The starting design was an 85-residue minibinder that rested mainly with its first two helices against terpredoxin from Pseudomonas sp.

Target sequence: PRVVFIDEQSGEYAVDAQDGQSLMEVATQNGVPGIVAECGGSCVCATCRIEIEDAWVEIVGEANPDENDLLQSTGEPMTAGTRLSCQVFIDPSMDGLIVRVPLPA

Starting binder sequence: SEYDRMKRNFGPHLRIIFKLFKNAPGGLEKSIRFFERALERQDAYFRRQERQVKDDPEERRRLIRAHREMQRQLRREIRRLKREQ

Folding the sequences together gives this model.
């Protein structure tokens, strides 16, 4: 599937993803800036935080409880699209997915 | 190196998560279970990455070392939390 990462500072990165990859893996393997994978996808850090574009939120689905707890622990404002990119796994329904990479803290 | 950066950054985030649960009923147990599930997620991540680097022995070795270090750190935190029970 094709995924578009929109980094507020550096622009758009349209990349090809394989089913079963996480968004974090796709981003890091394709050099998308702004996504830091400090914990390697363990979901024990919030450095891979992203914003799913509003039109895609329903297709991507909700954060699991551990992800939600971690996101809430940061104290940062959340929207329906706030996810940890390490916990969003690509499938065929996500072709054309638009993901926003937030500014660094 | 990527390995060294991961070591430096990992510990502080674990402490933040522990603080989040500390004052809730059963918070210590919740923290332990959270990190036990994190071990499972780390294993799944490693298996996905291992499949993607099967033709690059140097990268595979770096992946294995990083995986082992993350496991050690998560298990250390689980042991620490269990001692506080």
């Amino acid at each position: 599937p094709r995924v578009v990462f929109i980094d507020e500072q550096s622009g758009e990165y349209a990349v090809d993803a394989q089913d079963g990859q996480s968004l974090m893996e796709v981003a890091t393997q394709n050099g998308v800036p702004g996504i830091v994978a400090e914990c390697g996808g363990s979901c024990v850090c919030a450095t891979c935080r992203i914003e799913i574009e509003d039109a895609w939120v329903e297709i991507v689905g909700e954060a699991n409880p551990d992800e939600n707890d971690l996101l809430q622990s940061t104290g940062e404002p959340m929207t329906a699209g706030t996810r940890l990119s390490c916990q969003v796994f690509i499938d065929p329904s996500m072709d054309g997915l638009i993901v926003r990479v937030p500014l660094p803290a | 190196s990527e390995y060294d950066r991961m070591k430096r950054n990992f510990g502080p985030h674990l402490r933040i998560i522990f603080k989040l649960f500390k004052n809730a009923p059963g918070g210590l147990e919740k923290s332990i279970r959270f990190f036990e599930r994190a071990l499972e997620r780390q294993d799944a991540y490693f298996r996905r990455q291992e499949r993607q680097v099967k033709d690059d022995p140097e990268e595979r070795r770096r992946l294995i070392r990083a995986h082992r270090e993350m496991q050690r750190q998560l298990r250390r935190e689980i042991r620490r939390l269990k001692r506080e029970q």

Binder residues Phe10, Ile17, Phe34 and Phe35 gathered around Val44, in a target loop. Along helix 2, binder Arg37 and Arg41 formed salt bridges with target Asp66, and binder Arg48 with target Glu25, while Met70 of binder helix 3 touched target Cys39. All structures and binding effects described here came from computation rather than measurement.

Once p.Met6His was introduced, the binder was predicted to be neither tighter nor weaker. This loop methionine had only grazed target Glu38, whereas histidine lay against both Val36 and Glu38. Elsewhere, binder Phe34 lost touch with target Val44, perhaps offsetting the gains. The starting design remained the incumbent, the best design so far and the parent of the next mutant.

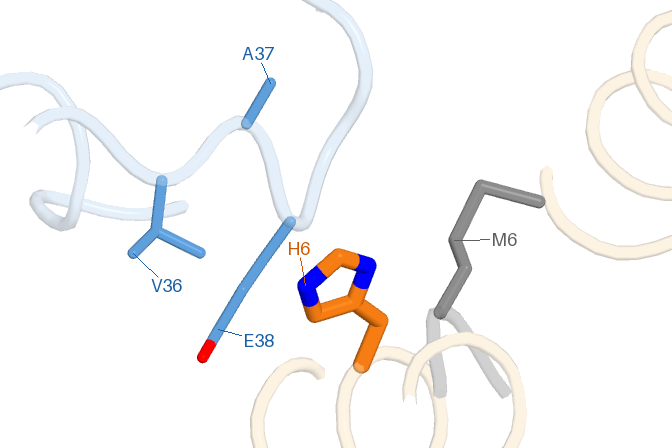
The p.Met6His swap, with the old side chain in gray, the new in orange, and target Val36, Ala37 and Glu38 in blue. Dashes in these pictures mark polar contacts in a single prediction; the description keeps to bonds found in a majority of the models.

Computation placed p.Asn9Ser/p.Phe10Leu level with the incumbent. The loop serine met target Glu38 more fully than asparagine had, while position 10 in helix 1 exchanged target Val44 for Cys39. Packing seemed to have been redistributed without benefit, and neither swap was kept.

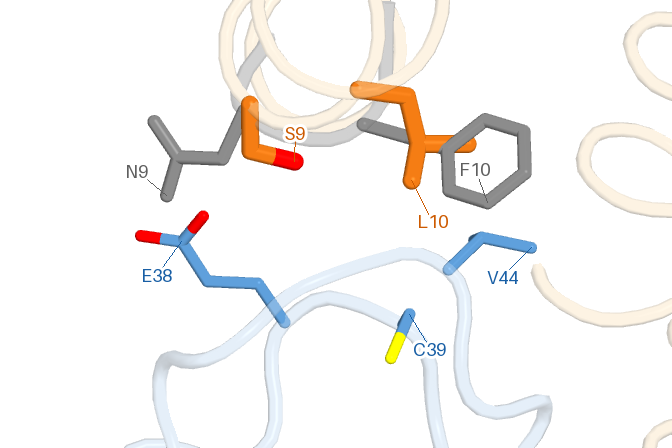
The p.Asn9Ser/p.Phe10Leu swaps beside target Glu38, Cys39 and Val44.

The p.Ala38His swap was expected to render the binder less potent than the incumbent. This helix 2 alanine had just brushed target Ser42 and Val44, so an imidazole ring may have been too bulky there. The mutant could not be placed reliably, leaving that explanation tentative.

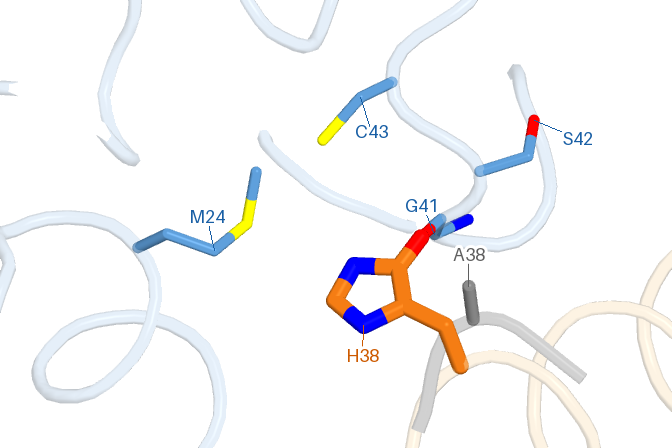
The p.Ala38His swap near target Gly41, Ser42 and Cys43, with the old binder laid onto the new pose.

As for p.Phe34His/p.Arg48Tyr, the mutant was predicted to bind more loosely. In helix 2, phenylalanine had covered target Val44 and Asp66, and arginine had paired with target Glu25 and touched Phe89. The new arrangement was uncertain; reduced hydrophobicity, lost charge or both could have been responsible.

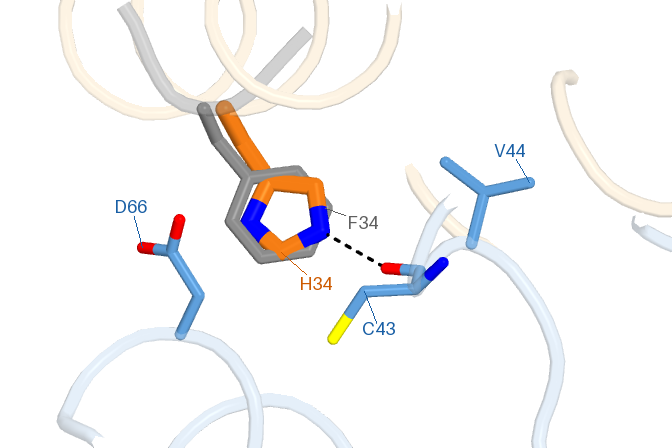
The p.Phe34His swap beside target Cys43, Val44 and Asp66.

When the binder underwent p.Arg48Lys, its complex was expected to form less readily. Lysine preserved the charge facing target Glu25, suggesting that arginine's reach or flat guanidinium group also mattered beside Glu25 and Phe89. No dependable pose was available to confirm this.

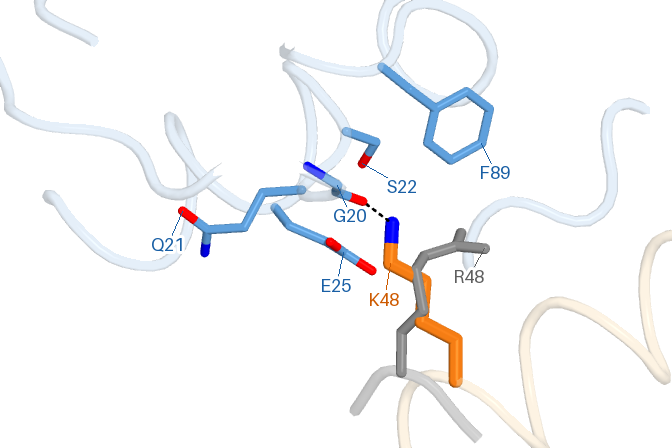
The p.Arg48Lys swap near target Gln21, Glu25 and Phe89.

For p.Met70Tyr, the computed effect was negligible. The helix 3 methionine had touched target Cys39, but the tyrosine's placement was unclear, so contacts could not explain the tolerance. The starting design stayed the incumbent.

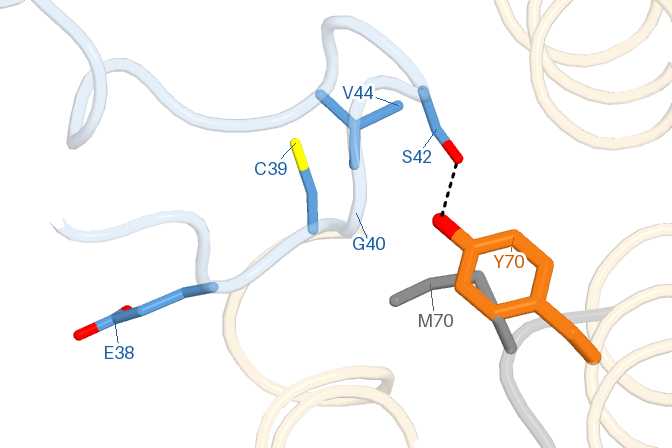
The p.Met70Tyr swap near target Glu38, Cys39 and Gly40.

Once p.Lys7Gly/p.Leu20Ile was introduced, predicted binding became far tighter. The loop lysine had made no lasting target contact, whereas glycine formed a backbone-to-backbone hydrogen bond with target Glu38, plausibly because it can adopt conformations that other residues resist. In helix 1, leucine had touched target Ser73, and isoleucine extended this packing to Asp69 and Leu70. The gain could not be assigned to either swap alone, and both passed into the new incumbent.

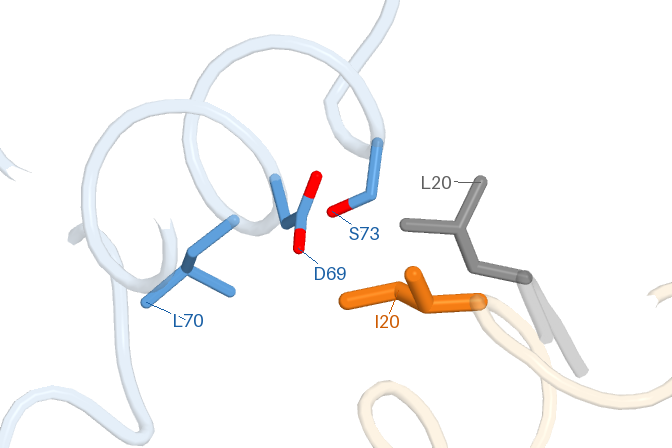
The p.Leu20Ile swap against target Asp69, Leu70 and Ser73.

Modelling placed p.Glu2Tyr above the incumbent. The loop glutamate had hydrogen-bonded to target Thr28; tyrosine instead lay across Thr28 and Ala37 and bonded to the Ala37 backbone. A ring tipped with a hydroxyl apparently suited a patch offering both packing surface and exposed main chain. Binder Arg5 also gained a hydrogen bond to the target Val36 backbone, and binder Arg41 to target Gln87. The swap was carried forward.

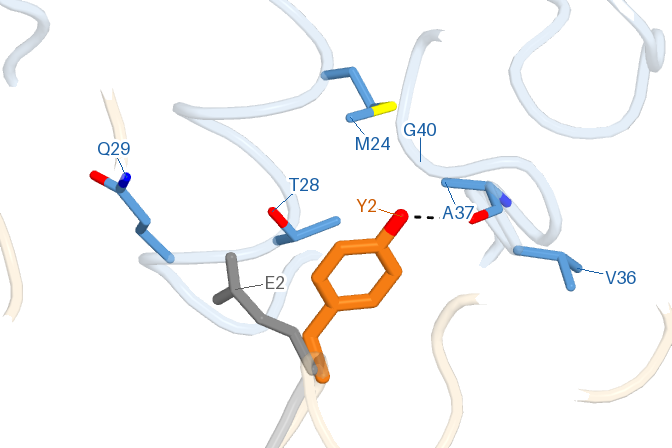
The p.Glu2Tyr swap beside target Thr28, Val36 and Ala37.

The p.Gly7Met swap was predicted to leave the binder far less potent. The backbone bond to target Glu38 disappeared, and methionine found no stable contact in return. This single swap supported the inference that glycine mattered in its own right, by letting the binder loop approach the target's main chain.

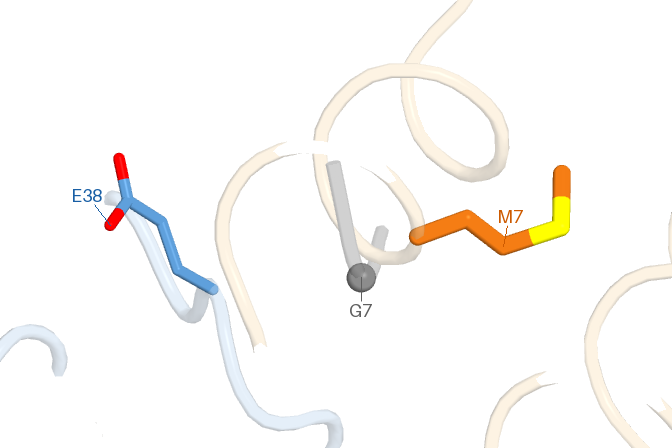
The p.Gly7Met swap with target Glu38.

In the case of p.Leu14Glu, modelled binding was much looser. The helix 1 leucine had rested on target Val44, but glutamate lay against Cys45 in a shifted pose, and binder Tyr2 lost its hold on target Thr28 and Ala37. A carboxylate was probably costly to bury in this hydrophobic cluster.

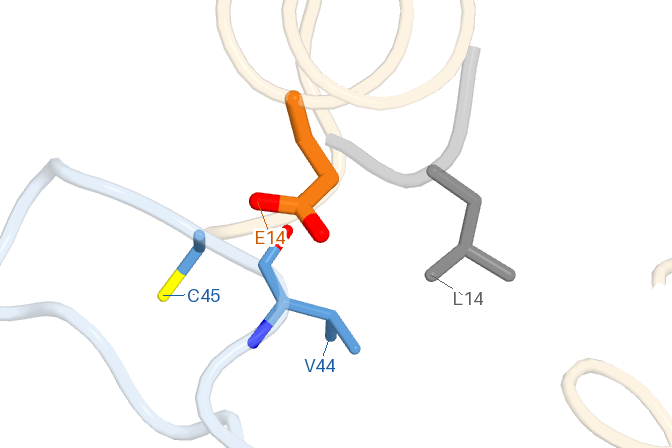
The p.Leu14Glu swap near target Val44 and Cys45, with the old binder superimposed on the new pose.

When the binder underwent p.Tyr2Asn, the complex was predicted to form far less readily. Asparagine merely skimmed target Thr28 and Gln29, reproducing neither the tyrosine's packing nor its bond to the target Ala37 backbone. A short polar group evidently could not replace the ring's surface and reach.

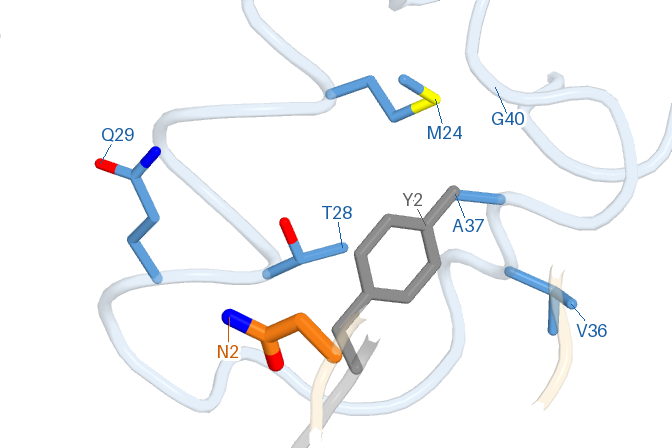
The p.Tyr2Asn swap near target Thr28, Gln29 and Ala37.

For p.Tyr2Trp/p.Ile17Pro, the prediction was strongly unfavorable. Tryptophan left the tyrosine's site at target Thr28 and Ala37 for Cys39 and Gly40, and binder Gly7 lost its bond to target Glu38. Proline still touched target Val44, as isoleucine had, but lacks an amide hydrogen and may have distorted helix 1. The two effects could not be separated.

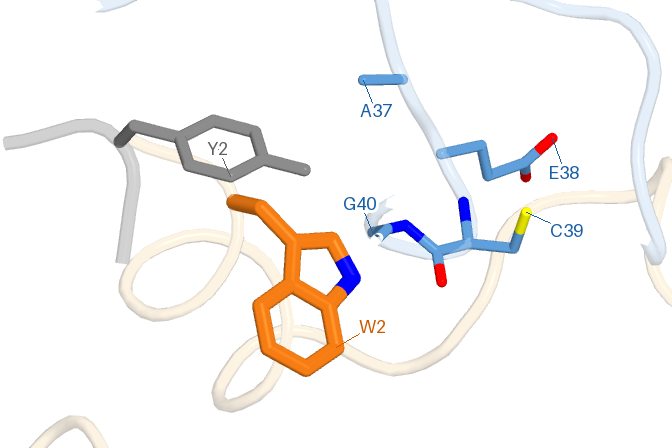
The p.Tyr2Trp swap near target Ala37, Cys39 and Gly40, with the old binder overlaid on the new pose.

Once p.Arg41Ser was introduced, the binder was computed to be far weaker. This helix 2 arginine had lain along target Ser42 and Cys43, formed a salt bridge with Asp66 and hydrogen-bonded to Gln87. Serine was presumably too short to span these partners, although the mutant yielded no trustworthy pose.

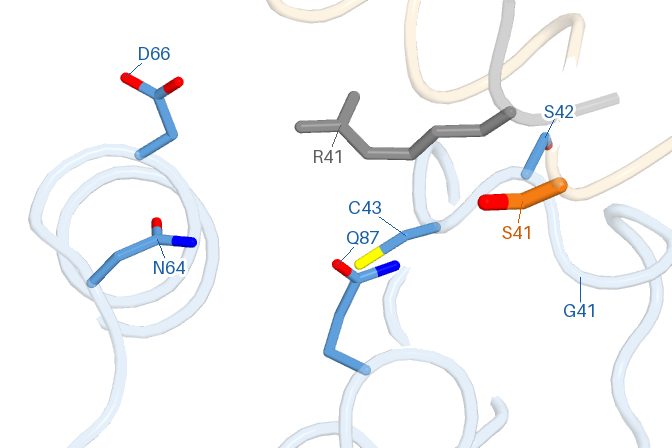
The p.Arg41Ser swap among target Ser42, Cys43, Asp66 and Gln87.

Computation placed p.Arg41Tyr far below the incumbent. Tyrosine still contacted target Ser42, Cys43 and Gln87, but offered Asp66 a hydrogen bond in place of the salt bridge and no longer bonded to Gln87. Taken with the serine result, this suggested that filling the space was insufficient without arginine's charge and hydrogen-bond donors.

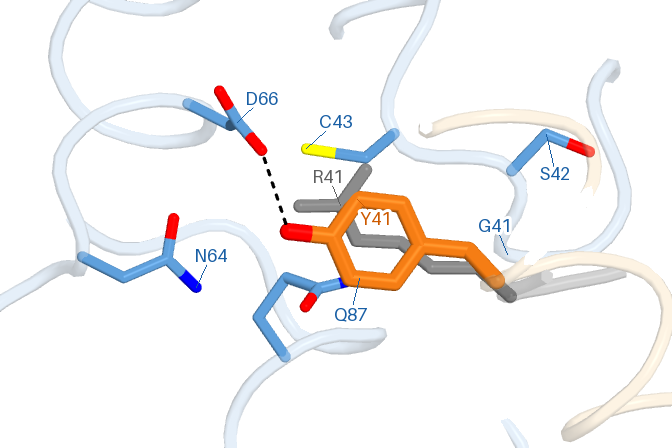
The p.Arg41Tyr swap among target Ser42, Cys43, Asp66 and Gln87.

The p.Ile17Val swap was expected to render the binder slightly more potent. Valine preserved the helix 1 contact with target Val44, and binder Phe34 gained contact with target Leu70. Trimming the side chain by one carbon may have let its hydrophobic neighbours settle more closely. This mutant became the incumbent.

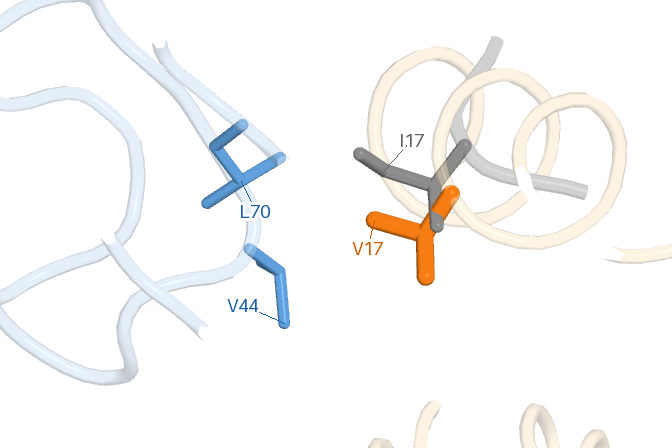
The p.Ile17Val swap beside target Val44 and Leu70.

As for p.Arg8Tyr/p.Asn9His, the mutant was predicted to bind much more loosely. Both original loop residues had only brushed target Glu38; histidine now leaned on it, while tyrosine found no consistent partner. Binder Gly7 lost its backbone bond to that glutamate and binder Tyr2 left target Thr28, suggesting that the pair had disturbed the loop's fit.

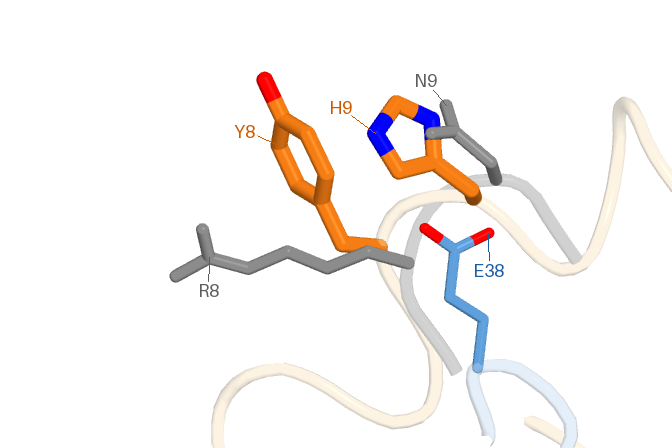
The p.Arg8Tyr/p.Asn9His swaps with target Glu38.

When the binder underwent p.Arg8Asp, its complex was expected to form less readily. Aspartate, like arginine, scarcely reached target Glu38, so direct contacts explained little. Repulsion between the carboxylates was one possible cause; another was the packing lost elsewhere, including that of binder Phe34 against target Leu70.

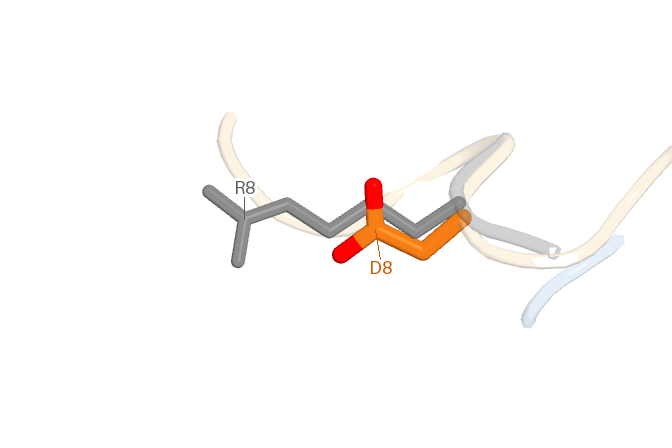
The p.Arg8Asp swap, with no target residue near enough to be drawn.

For p.Arg5Trp/p.Val17Tyr, the computed effect was strongly unfavorable. The loop arginine had bonded to the backbone of target Ile35 and Val36, whereas tryptophan lay against Glu38, Cys39, Cys45 and Thr47. Binder position 17 left target Val44 for Asp69 and Ser73, the pose shifted, and binder Tyr2 lost its usual partners. Either large ring might have displaced the binder.

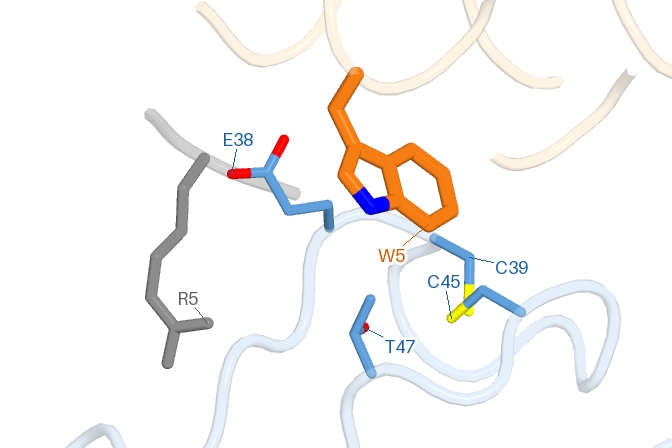
The p.Arg5Trp swap near target Glu38, Cys39, Cys45 and Thr47, with the old binder laid onto the new pose.

Once p.Arg41Ser was introduced again, now alongside binder Val17, predicted binding became far weaker. The mutant's placement was again uncertain, and the likely cause remained the removal of arginine's interactions with target Ser42, Cys43, Asp66 and Gln87. The incumbent was retained.

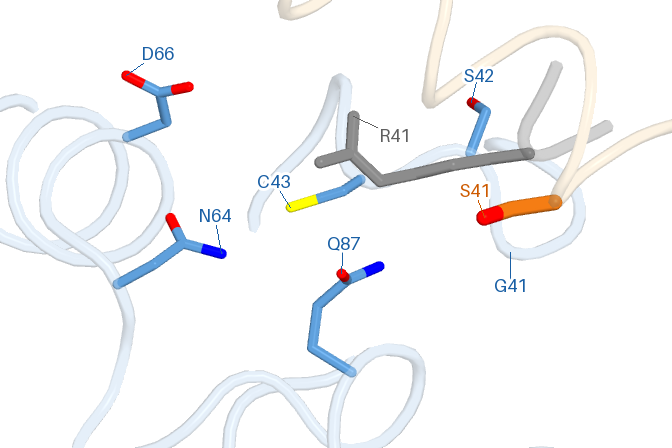
The p.Arg41Ser swap near target Ser42, Cys43, Asp66 and Gln87.

The best design overall carried p.Glu2Tyr/p.Lys7Gly/p.Ile17Val/p.Leu20Ile and was predicted to bind far better than the starting design, through a confidently modelled interface.

Final binder sequence: SYYDRMGRNFGPHLRIVFKIFKNAPGGLEKSIRFFERALERQDAYFRRQERQVKDDPEERRRLIRAHREMQRQLRREIRRLKREQ

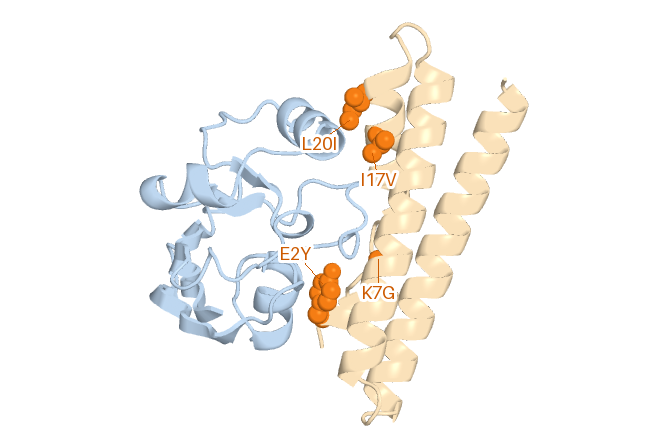
The whole final complex, with the target in pale blue, the binder in pale orange and the side chains that differ from the start as orange spheres.

Against this target, the predictions favored a binder whose N-terminal loop followed the exposed target backbone from Ile35 to Glu38. That meant tyrosine at binder position 2 for combined packing and hydrogen bonding, and glycine at 7 for a close main-chain approach, with Arg5 supplying further backbone bonds. Around target Val44, they favored hydrophobic side chains at binder positions 10, 14, 17 and 34, with valine slightly preferred to isoleucine at 17. Along helix 2, they favored a small residue at 38 and arginines at 41 and 48, facing target Asp66 and Glu25 respectively. Binder Ile20 was never tested alone, and positions 6 and 70 each tolerated the swap tried.

The predictions argued against replacing binder Gly7, shortening Tyr2, placing an acid at position 8 or 14, or giving up Arg41 or Arg48. Large aromatic residues at binder positions 5, 8 and 17 also fared poorly, though only paired swaps tested them. New contacts did not generally improve predicted binding when they came at the expense of the loop's existing backbone hydrogen bonds.